Mutating a nanobody against a Leucothrix ribosomal subunit interface protein

The target was the ribosomal subunit interface protein from Leucothrix, or possibly one domain of it: MQTTIHSNDFTLTDALENFIKQQVSQSMAKCSDKIESLKIRLKDVNDPKQVKECSVEVRLAHQAPIVVSKRSDNAYASIREAVSRASRTTLRRVKKRRVKKAGLQL

The starting binder was a nanobody of 117 residues: QVQLQESGGGLVEAGGSLRLSCLGSGLTSSLFLVGWFRQAPGKEREFVASIDVRSGNTNYADSVKGRFTISRDNAKNTVYLQMSSLKPEDTAVYYCAGLSPNLREVWGQGTQVTVSS

Backbone model:
């Protein structure tokens, strides 16, 4: 699973990038073998000011990507919420595909 | 103003145990994530463990899972790293780091851990 982090409005140090990647790894652990890549985008939303947004794109093999965006009054909260939502959404899709792959009639 | 101070490093034999402490001072209640990083000579600094101070959720690097435990004592403003089954490969300077809501990082000065065979 490859993770890419983009930020126009925040300085990404090695430590910050590592913190984000480890949080993502933990949240996505149950489905990580099905994920080709993750793209994480952090930005300030200028209207209203001080709104922080985190967007997570989960790319899966042979499927449409999953895209989740969350906004909060701080950047850490936006990351935590977006990754949590992305994990739940990915798990639902992965479980549905496993049932279909096992030959069960839906 | 948040400040972090590590303690508990030292020399220990392989298979042994050591507990690192990270004492916070100042506005430590503003931190959302506290963790440990380590850097061996000639290597890049690597993540070891973290704890979300609001939820208590923990995360570990694969190389330390099952051997290290991160925990927090709210009354003492202290985060601990309990290290067990230590290996020579765990030899490094261990740094405590904290992350504020605005994604600003705070670092301790580091504590040396040396594991001899």
């Amino acid at each position: 699973m490859q993770t890419t982090i983009h930020s126009n409005d925040f300085t990404l140090t090695d430590a910050l990038e590592n913190f984000i990647k480890q949080q993502v790894s933990q949240s996505m652990a149950k489905c990580s073998d099905k994920i080709e890549s993750l793209k994480i985008r952090l930005k300030d939303v200028n209207d209203p000011k001080q709104v922080k947004e985190c967007s997570v794109e989960v790319r899966l093999a042979h499927q449409a990507p999953i895209v989740v965006s969350k906004r909060s009054d701080n950047a850490y909260a936006s990351i935590r919420e977006a990754v949590s939502r992305a994990s739940r959404t990915t798990l639902r899709r992965v479980k549905k595909r496993r049932v279909k792959k096992a030959g069960l009639q839906l | 103003q948040v400040q972090l101070q590590e303690s508990g490093g030292g020399l220990v034999e392989a298979g042994g145990s050591l507990r690192l402490s990270c004492l916070g001072s100042g506005l430590t209640s503003s931190l959302f994530l506290v963790g440990w990083f380590r850097q061996a000579p000639g290597k890049e600094r690597e993540f070891v463990a973290s704890i979300d101070v609001r939820s208590g959720n923990t995360n570990y690097a694969d190389s330390v899972k099952g051997r290290f435990t991160i925990s927090r004592d709210n009354a003492k403003n202290t985060v601990y790293l309990q290290m067990s089954s230590l290996k020579p490969e765990d030899t490094a300077v261990y740094y405590c780091a904290g992350l504020s809501p605005n994604l600003r990082e705070v670092w301790g000065q580091g504590t040396q851990v040396t594991v001899s065979s």

The site lay on two target helices and their neighbouring loops. One helix carried a hydrophobic patch of A15, L16 and F19, followed by the polar Q22, Q23 and Q26. The other presented A75, Y76 and R80. The nanobody met this surface with its three binding loops, CDR1 to CDR3, and with aromatic residues of its framework.

Every structure and outcome described here was computed, and none was measured. Numbering is sequential along each chain and follows no antibody scheme. Each trial mutated the incumbent, the best nanobody so far, and was compared with it.

1. S to R at position 50, in CDR2, with E to V at position 105, in CDR3, ranked worse. S50 had only grazed the target's F19, while E105 had hydrogen bonded to its T13. The variant could not be placed reliably on the target. Crowding by arginine and the loss of a polar partner for T13 were both plausible causes.

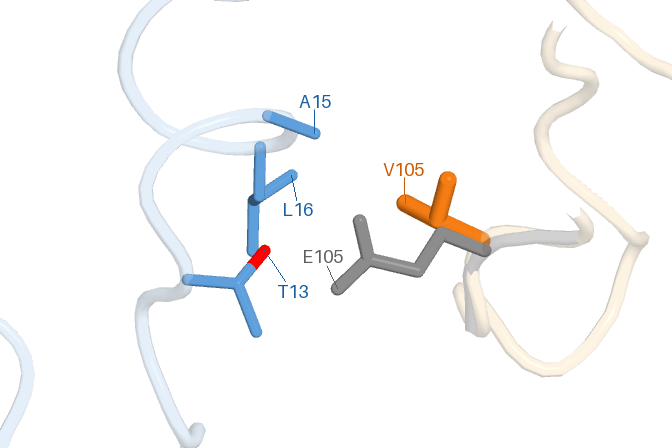
E to V at position 105, laid onto the earlier pose, with the old side chain gray, the new one orange and target residues T13, A15 and L16 blue. Dashes in these pictures mark polar contacts in a single prediction; the text follows the consensus of the predictions, so the two can differ.

2. S to W at position 50 and L to K at position 99 gave a design expected to be a weaker binder. L99, in CDR3, had rested against the target's L16 and F19, and S50 had been close to F19. No dependable pose emerged. A charge would suit that greasy patch poorly, but the bulky tryptophan could also have been responsible.

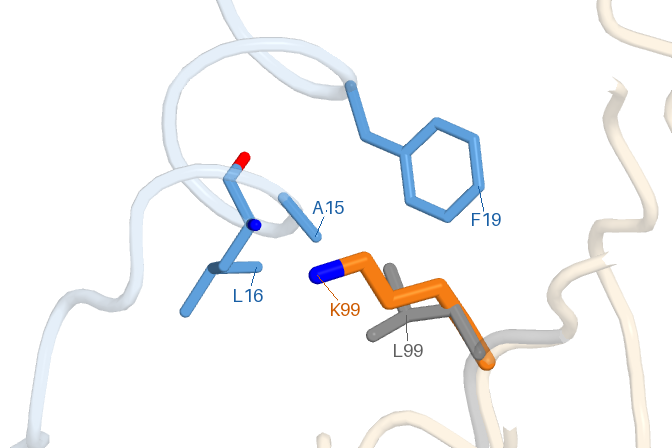
L to K at position 99, laid onto the earlier pose beside target A15, L16 and F19.

3. N to H at position 59, together with L to P at position 99, ranked worse. N59 had lain against the target's Q22 and Q26, and L99 against the hydrophobic patch. Proline reaches less far than leucine and constrains the backbone, which may have disturbed CDR3, though the variant's placement was too uncertain to tell.

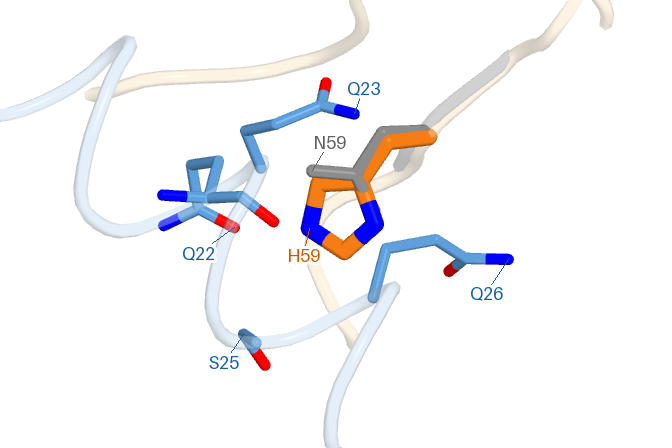
N to H at position 59, overlaid on the earlier pose near target Q22, Q23 and Q26.

4. F to V at position 32, in CDR1, ranked far better and became the incumbent. Valine touched the target's Y76, just as phenylalanine had, while the backbone of the binder's T58 gained a hydrogen bond to target Q26. The smaller side chain may have let the nanobody settle more comfortably, since the local contact alone did not explain so large a gain.

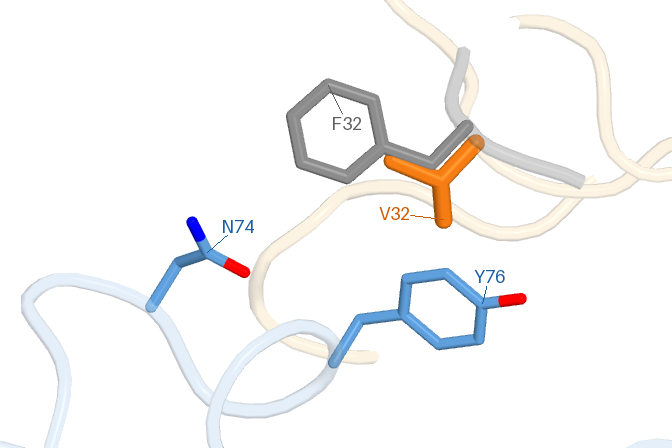
F to V at position 32, with target N74 and Y76.

5. With L to I at position 33 and L to K at position 99, the nanobody was expected to be a far weaker binder. L33 had contacted the target's F19, Q23 and Y76, and L99 its L16 and F19. The new contacts could not be read with confidence. Lysine at 99 had now appeared in two losing pairs, suggesting, without proving, that charge was unwelcome there.

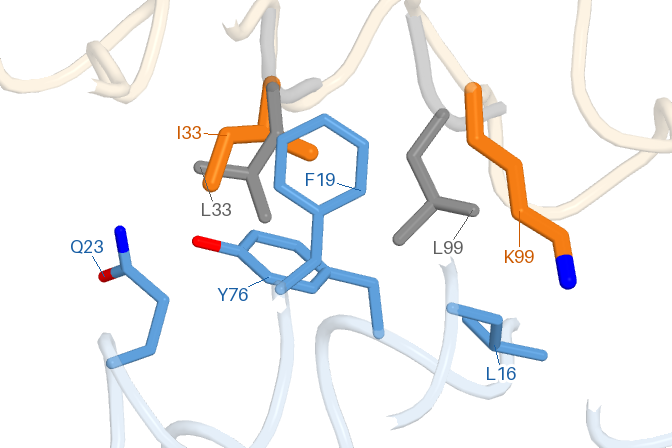
L to I at position 33 and L to K at position 99, overlaid on the earlier pose with target L16, F19, Q23 and Y76.

6. L to E at position 103, in CDR3, ranked far worse. The leucine had nestled between the two helices, among the target's F10, L16, A75, Y76 and I79, and the variant had no convincing pose. Burying a carboxylate among such nonpolar groups would strip it of water with little in return, the likely reason for the drop.

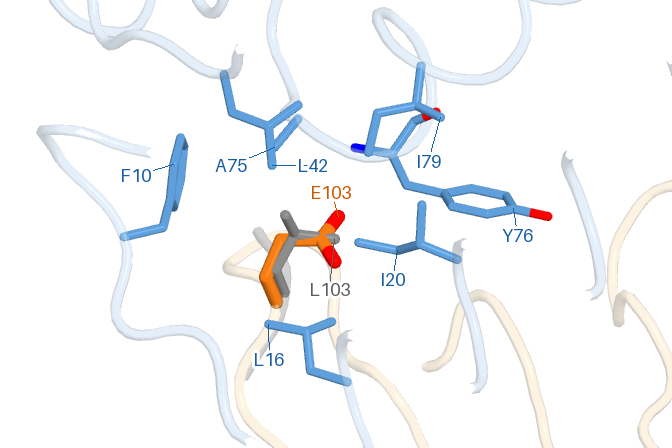
L to E at position 103, laid onto the earlier pose among target F10, L16, A75, Y76 and I79.

7. L to W at position 33 and P to L at position 101 ranked better, and both were carried forward. W33 spread over the target's A15, N18 and F19 and hydrogen bonded to Q22, which a leucine side chain cannot do. L101 kept proline's backbone hydrogen bonds to target A75 and Y76 and added packing against Y76. Elsewhere, the binder's R45 gained a salt bridge to target D14 and its S50 a hydrogen bond to Q22, although its F37 and S50 left F19. Either mutation, or both, could have brought the gain.

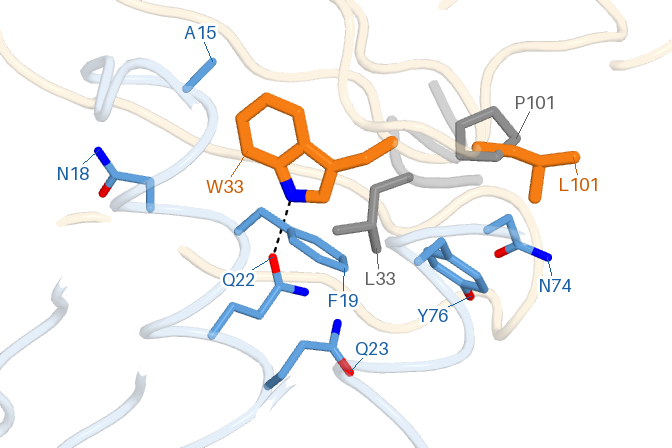
L to W at position 33 and P to L at position 101, with target A15, N18, F19, Q22, N74 and Y76.

8. S to R at position 50, this time alone, was expected to make a far weaker binder. The small serine had been hydrogen bonded to the target's Q22, and with arginine no reliable complex was predicted. There was probably too little room for a long, charged side chain.

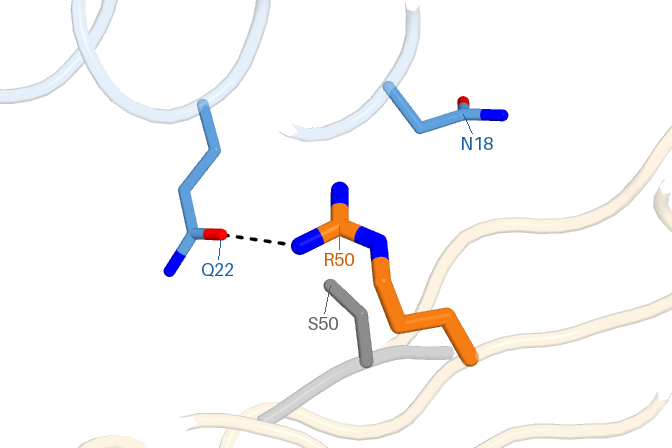
S to R at position 50, with target N18 and Q22.

9. W to L at position 33, combined with D to M at position 52, ranked far worse. D52, in CDR2, had hydrogen bonded to the target's Q23 and Y76 and formed a salt bridge with R80. Methionine could not reproduce that network, nor leucine the bond from W33 to target Q22. The variant had no trustworthy pose, and the two effects could not be separated.

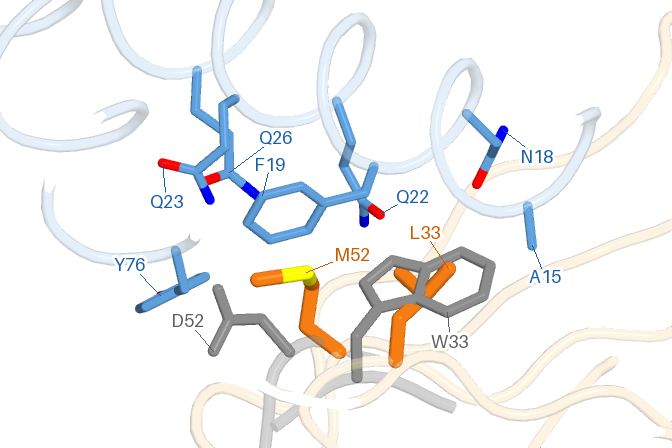
W to L at position 33 and D to M at position 52, with target F19, Q22, Q23 and Y76.

10. The pairing of D to W at position 52 and T to Y at position 58 ranked worse. W52 covered the target's F19, Q22, Q23 and Y76 but made none of aspartate's polar bonds. Y58 had no lasting contact, whereas the T58 backbone had bonded to target Q26. Broader packing apparently did not repay these losses.

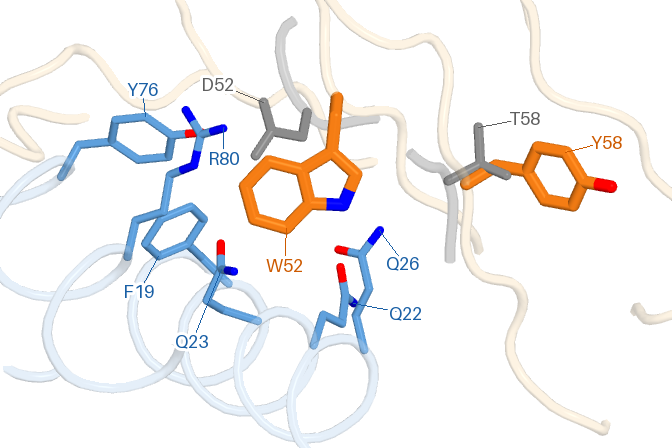
D to W at position 52 and T to Y at position 58, with target Q23, Q26, Y76 and R80.

11. L to P at position 99 and L to K at position 101 were expected to yield a far weaker binder. The nanobody shifted, with residue 99 moving from the target's A15 and F19 to its Y76. K101 only brushed target D73 and N74, and the backbone bonds to A75 and Y76 disappeared. Together, the mutations seemed to have unseated CDR3.

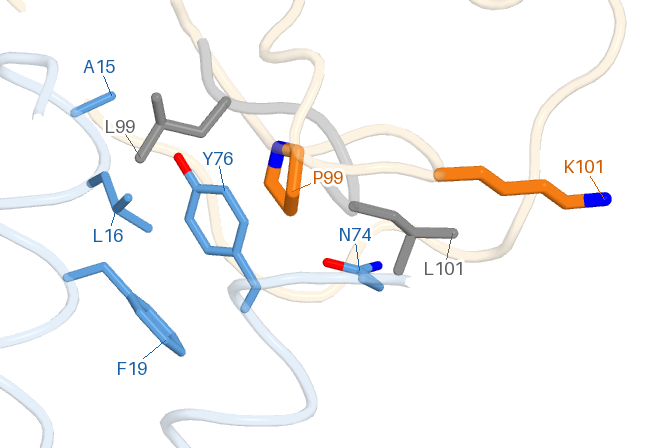
L to P at position 99 and L to K at position 101, with target A15, F19, N74 and Y76.

12. N to K at position 57, in CDR2, ranked about the same, so the incumbent stayed. Like asparagine, lysine lay against the target's Q26 and bonded to Q22 through its backbone. A backbone bond needs no particular side chain, which may explain the tolerance.

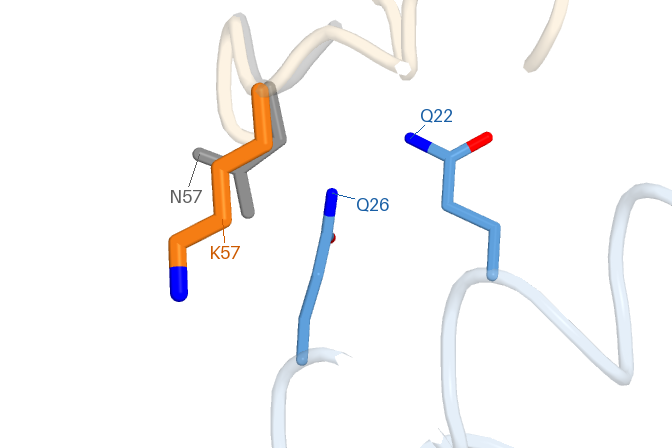
N to K at position 57, with target Q22 and Q26.

13. D to Y at position 52, along with N to S at position 57, ranked worse. Y52 leaned on the target's F19 and bonded to its backbone, giving up the links to Q23, Y76 and R80. S57 bonded to target Q26, but the backbone bond to Q22 was gone. The new bonds appeared to be a poor trade for the old.

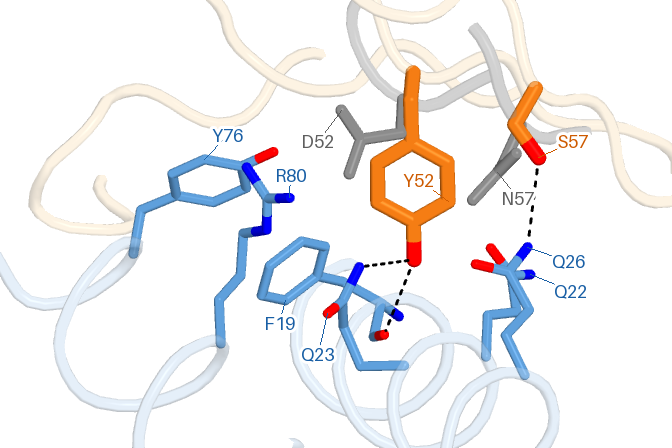
D to Y at position 52 and N to S at position 57, with target F19, Q22, Q26, Y76 and R80.

14. After D to V at position 52 and L to V at position 103, the design was expected to be a weaker binder. V52 scarcely reached the target and had no polar side chain to offer. V103 still met target L16 and A75 but lost F19, consistent with its shorter reach. Either loss could have mattered.

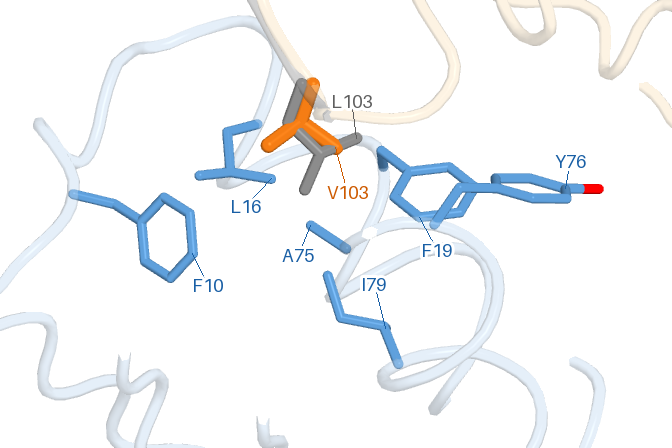
L to V at position 103, with target L16, F19 and A75.

15. W to M at position 33 with E to D at position 105 ranked far worse. Methionine stayed on the target's A15 and F19 but lost N18 and the bond to Q22, and the binder's D52 and N57 also shed hydrogen bonds. D105 held target T13 as glutamate had. The contacts pointed toward position 33, though the pair did not isolate it.

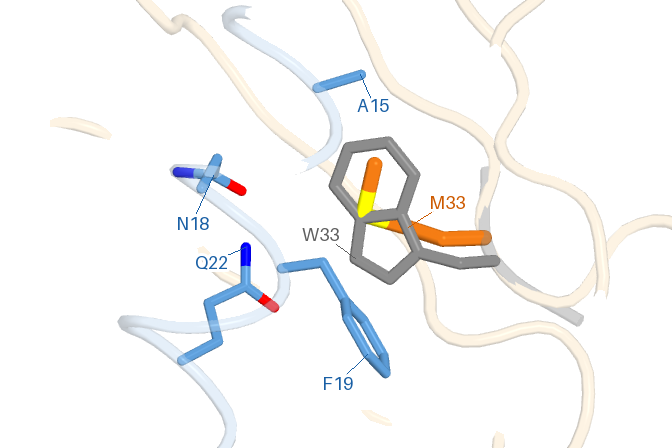
W to M at position 33, with target A15, N18, F19 and Q22.

16. E to Q at position 105 left the ranking essentially unchanged and was not kept. Glutamine preserved the hydrogen bond to the target's T13 and added one to the A15 backbone, while contacts elsewhere were both gained and lost. The negative charge therefore seemed dispensable here.

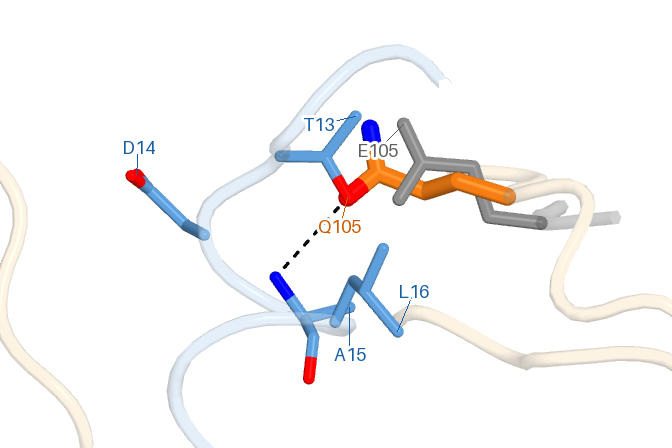
E to Q at position 105, with target T13, D14, A15 and L16.

17. N to A at position 59 and E to D at position 105 were expected to make a stronger binder, which became the incumbent. A59 still touched the target's Q22, and D105 still bonded to T13. Around them, the binder's F47, L99 and L103 gained packing on target Q22, L16 and Y76 respectively, while N57 lost its backbone bond to Q22. Shorter side chains may have allowed a closer fit, but neither mutation could be credited alone.

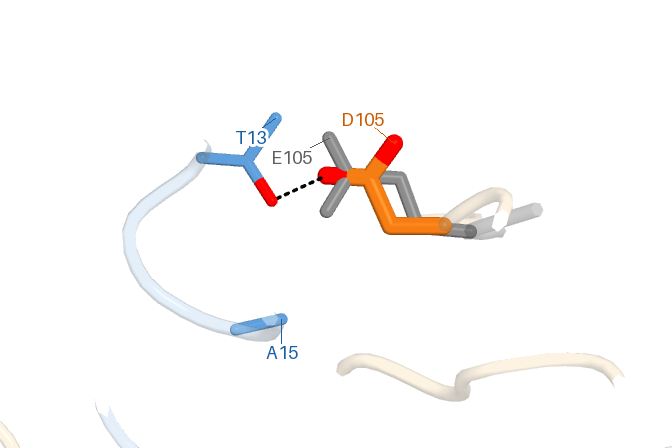
E to D at position 105, with target T13 and A15.

18. L to Y at position 99 ranked far worse. Leucine had fitted against the target's A15, L16 and F19, and the tyrosine variant found no well-defined position. Its rigid ring and polar hydroxyl were probably more than that space could accept.

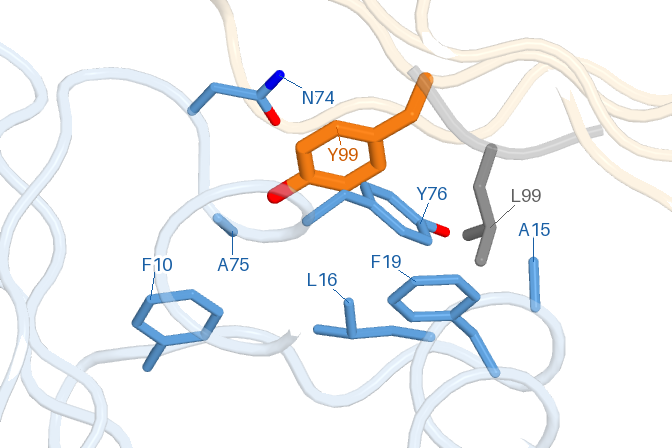
L to Y at position 99, with target A15, L16, F19 and Y76.

The best design overall came from trial 17 and ranked far better than the start, with a confidently predicted interface. It carried F to V at position 32, L to W at position 33, N to A at position 59, P to L at position 101 and E to D at position 105.

Its sequence was: QVQLQESGGGLVEAGGSLRLSCLGSGLTSSLVWVGWFRQAPGKEREFVASIDVRSGNTAYADSVKGRFTISRDNAKNTVYLQMSSLKPEDTAVYYCAGLSLNLRDVWGQGTQVTVSS

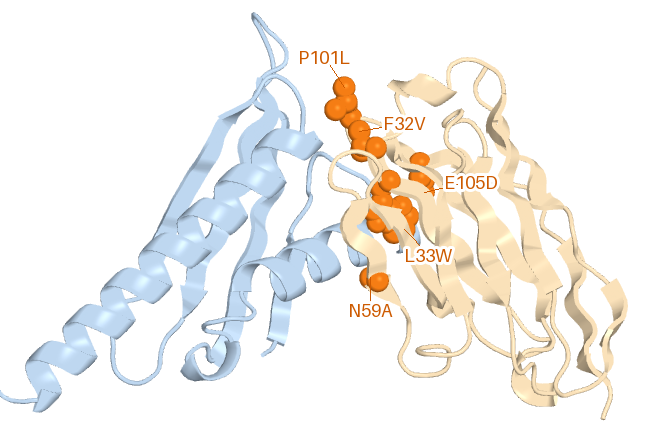
The final complex, with the target pale blue, the binder pale orange and the side chains that differ from the start as orange spheres.

For this target, the predictions favored a snug, nonpolar centre. Leucines at binder positions 99 and 103 covered the target's L16 and F19, and tryptophan at 33 combined packing on that helix with a hydrogen bond to Q22. Beside target Y76, valine was preferred to phenylalanine at 32, while the backbone of the binder's L101 held A75 and Y76.

Around that centre, they favored compact side chains: serine at 50 for target Q22, aspartate at 52 for Q23, Y76 and R80, and a hydrogen bonding residue at 105 for T13. Alanine at 59 and aspartate at 105 helped as a pair, and position 57 tolerated lysine. The clearest things to avoid were arginine at 50, tyrosine at 99 and glutamate at 103. Every design that replaced W33 or D52, or put lysine or proline at 99, also ranked worse, although each carried a second mutation.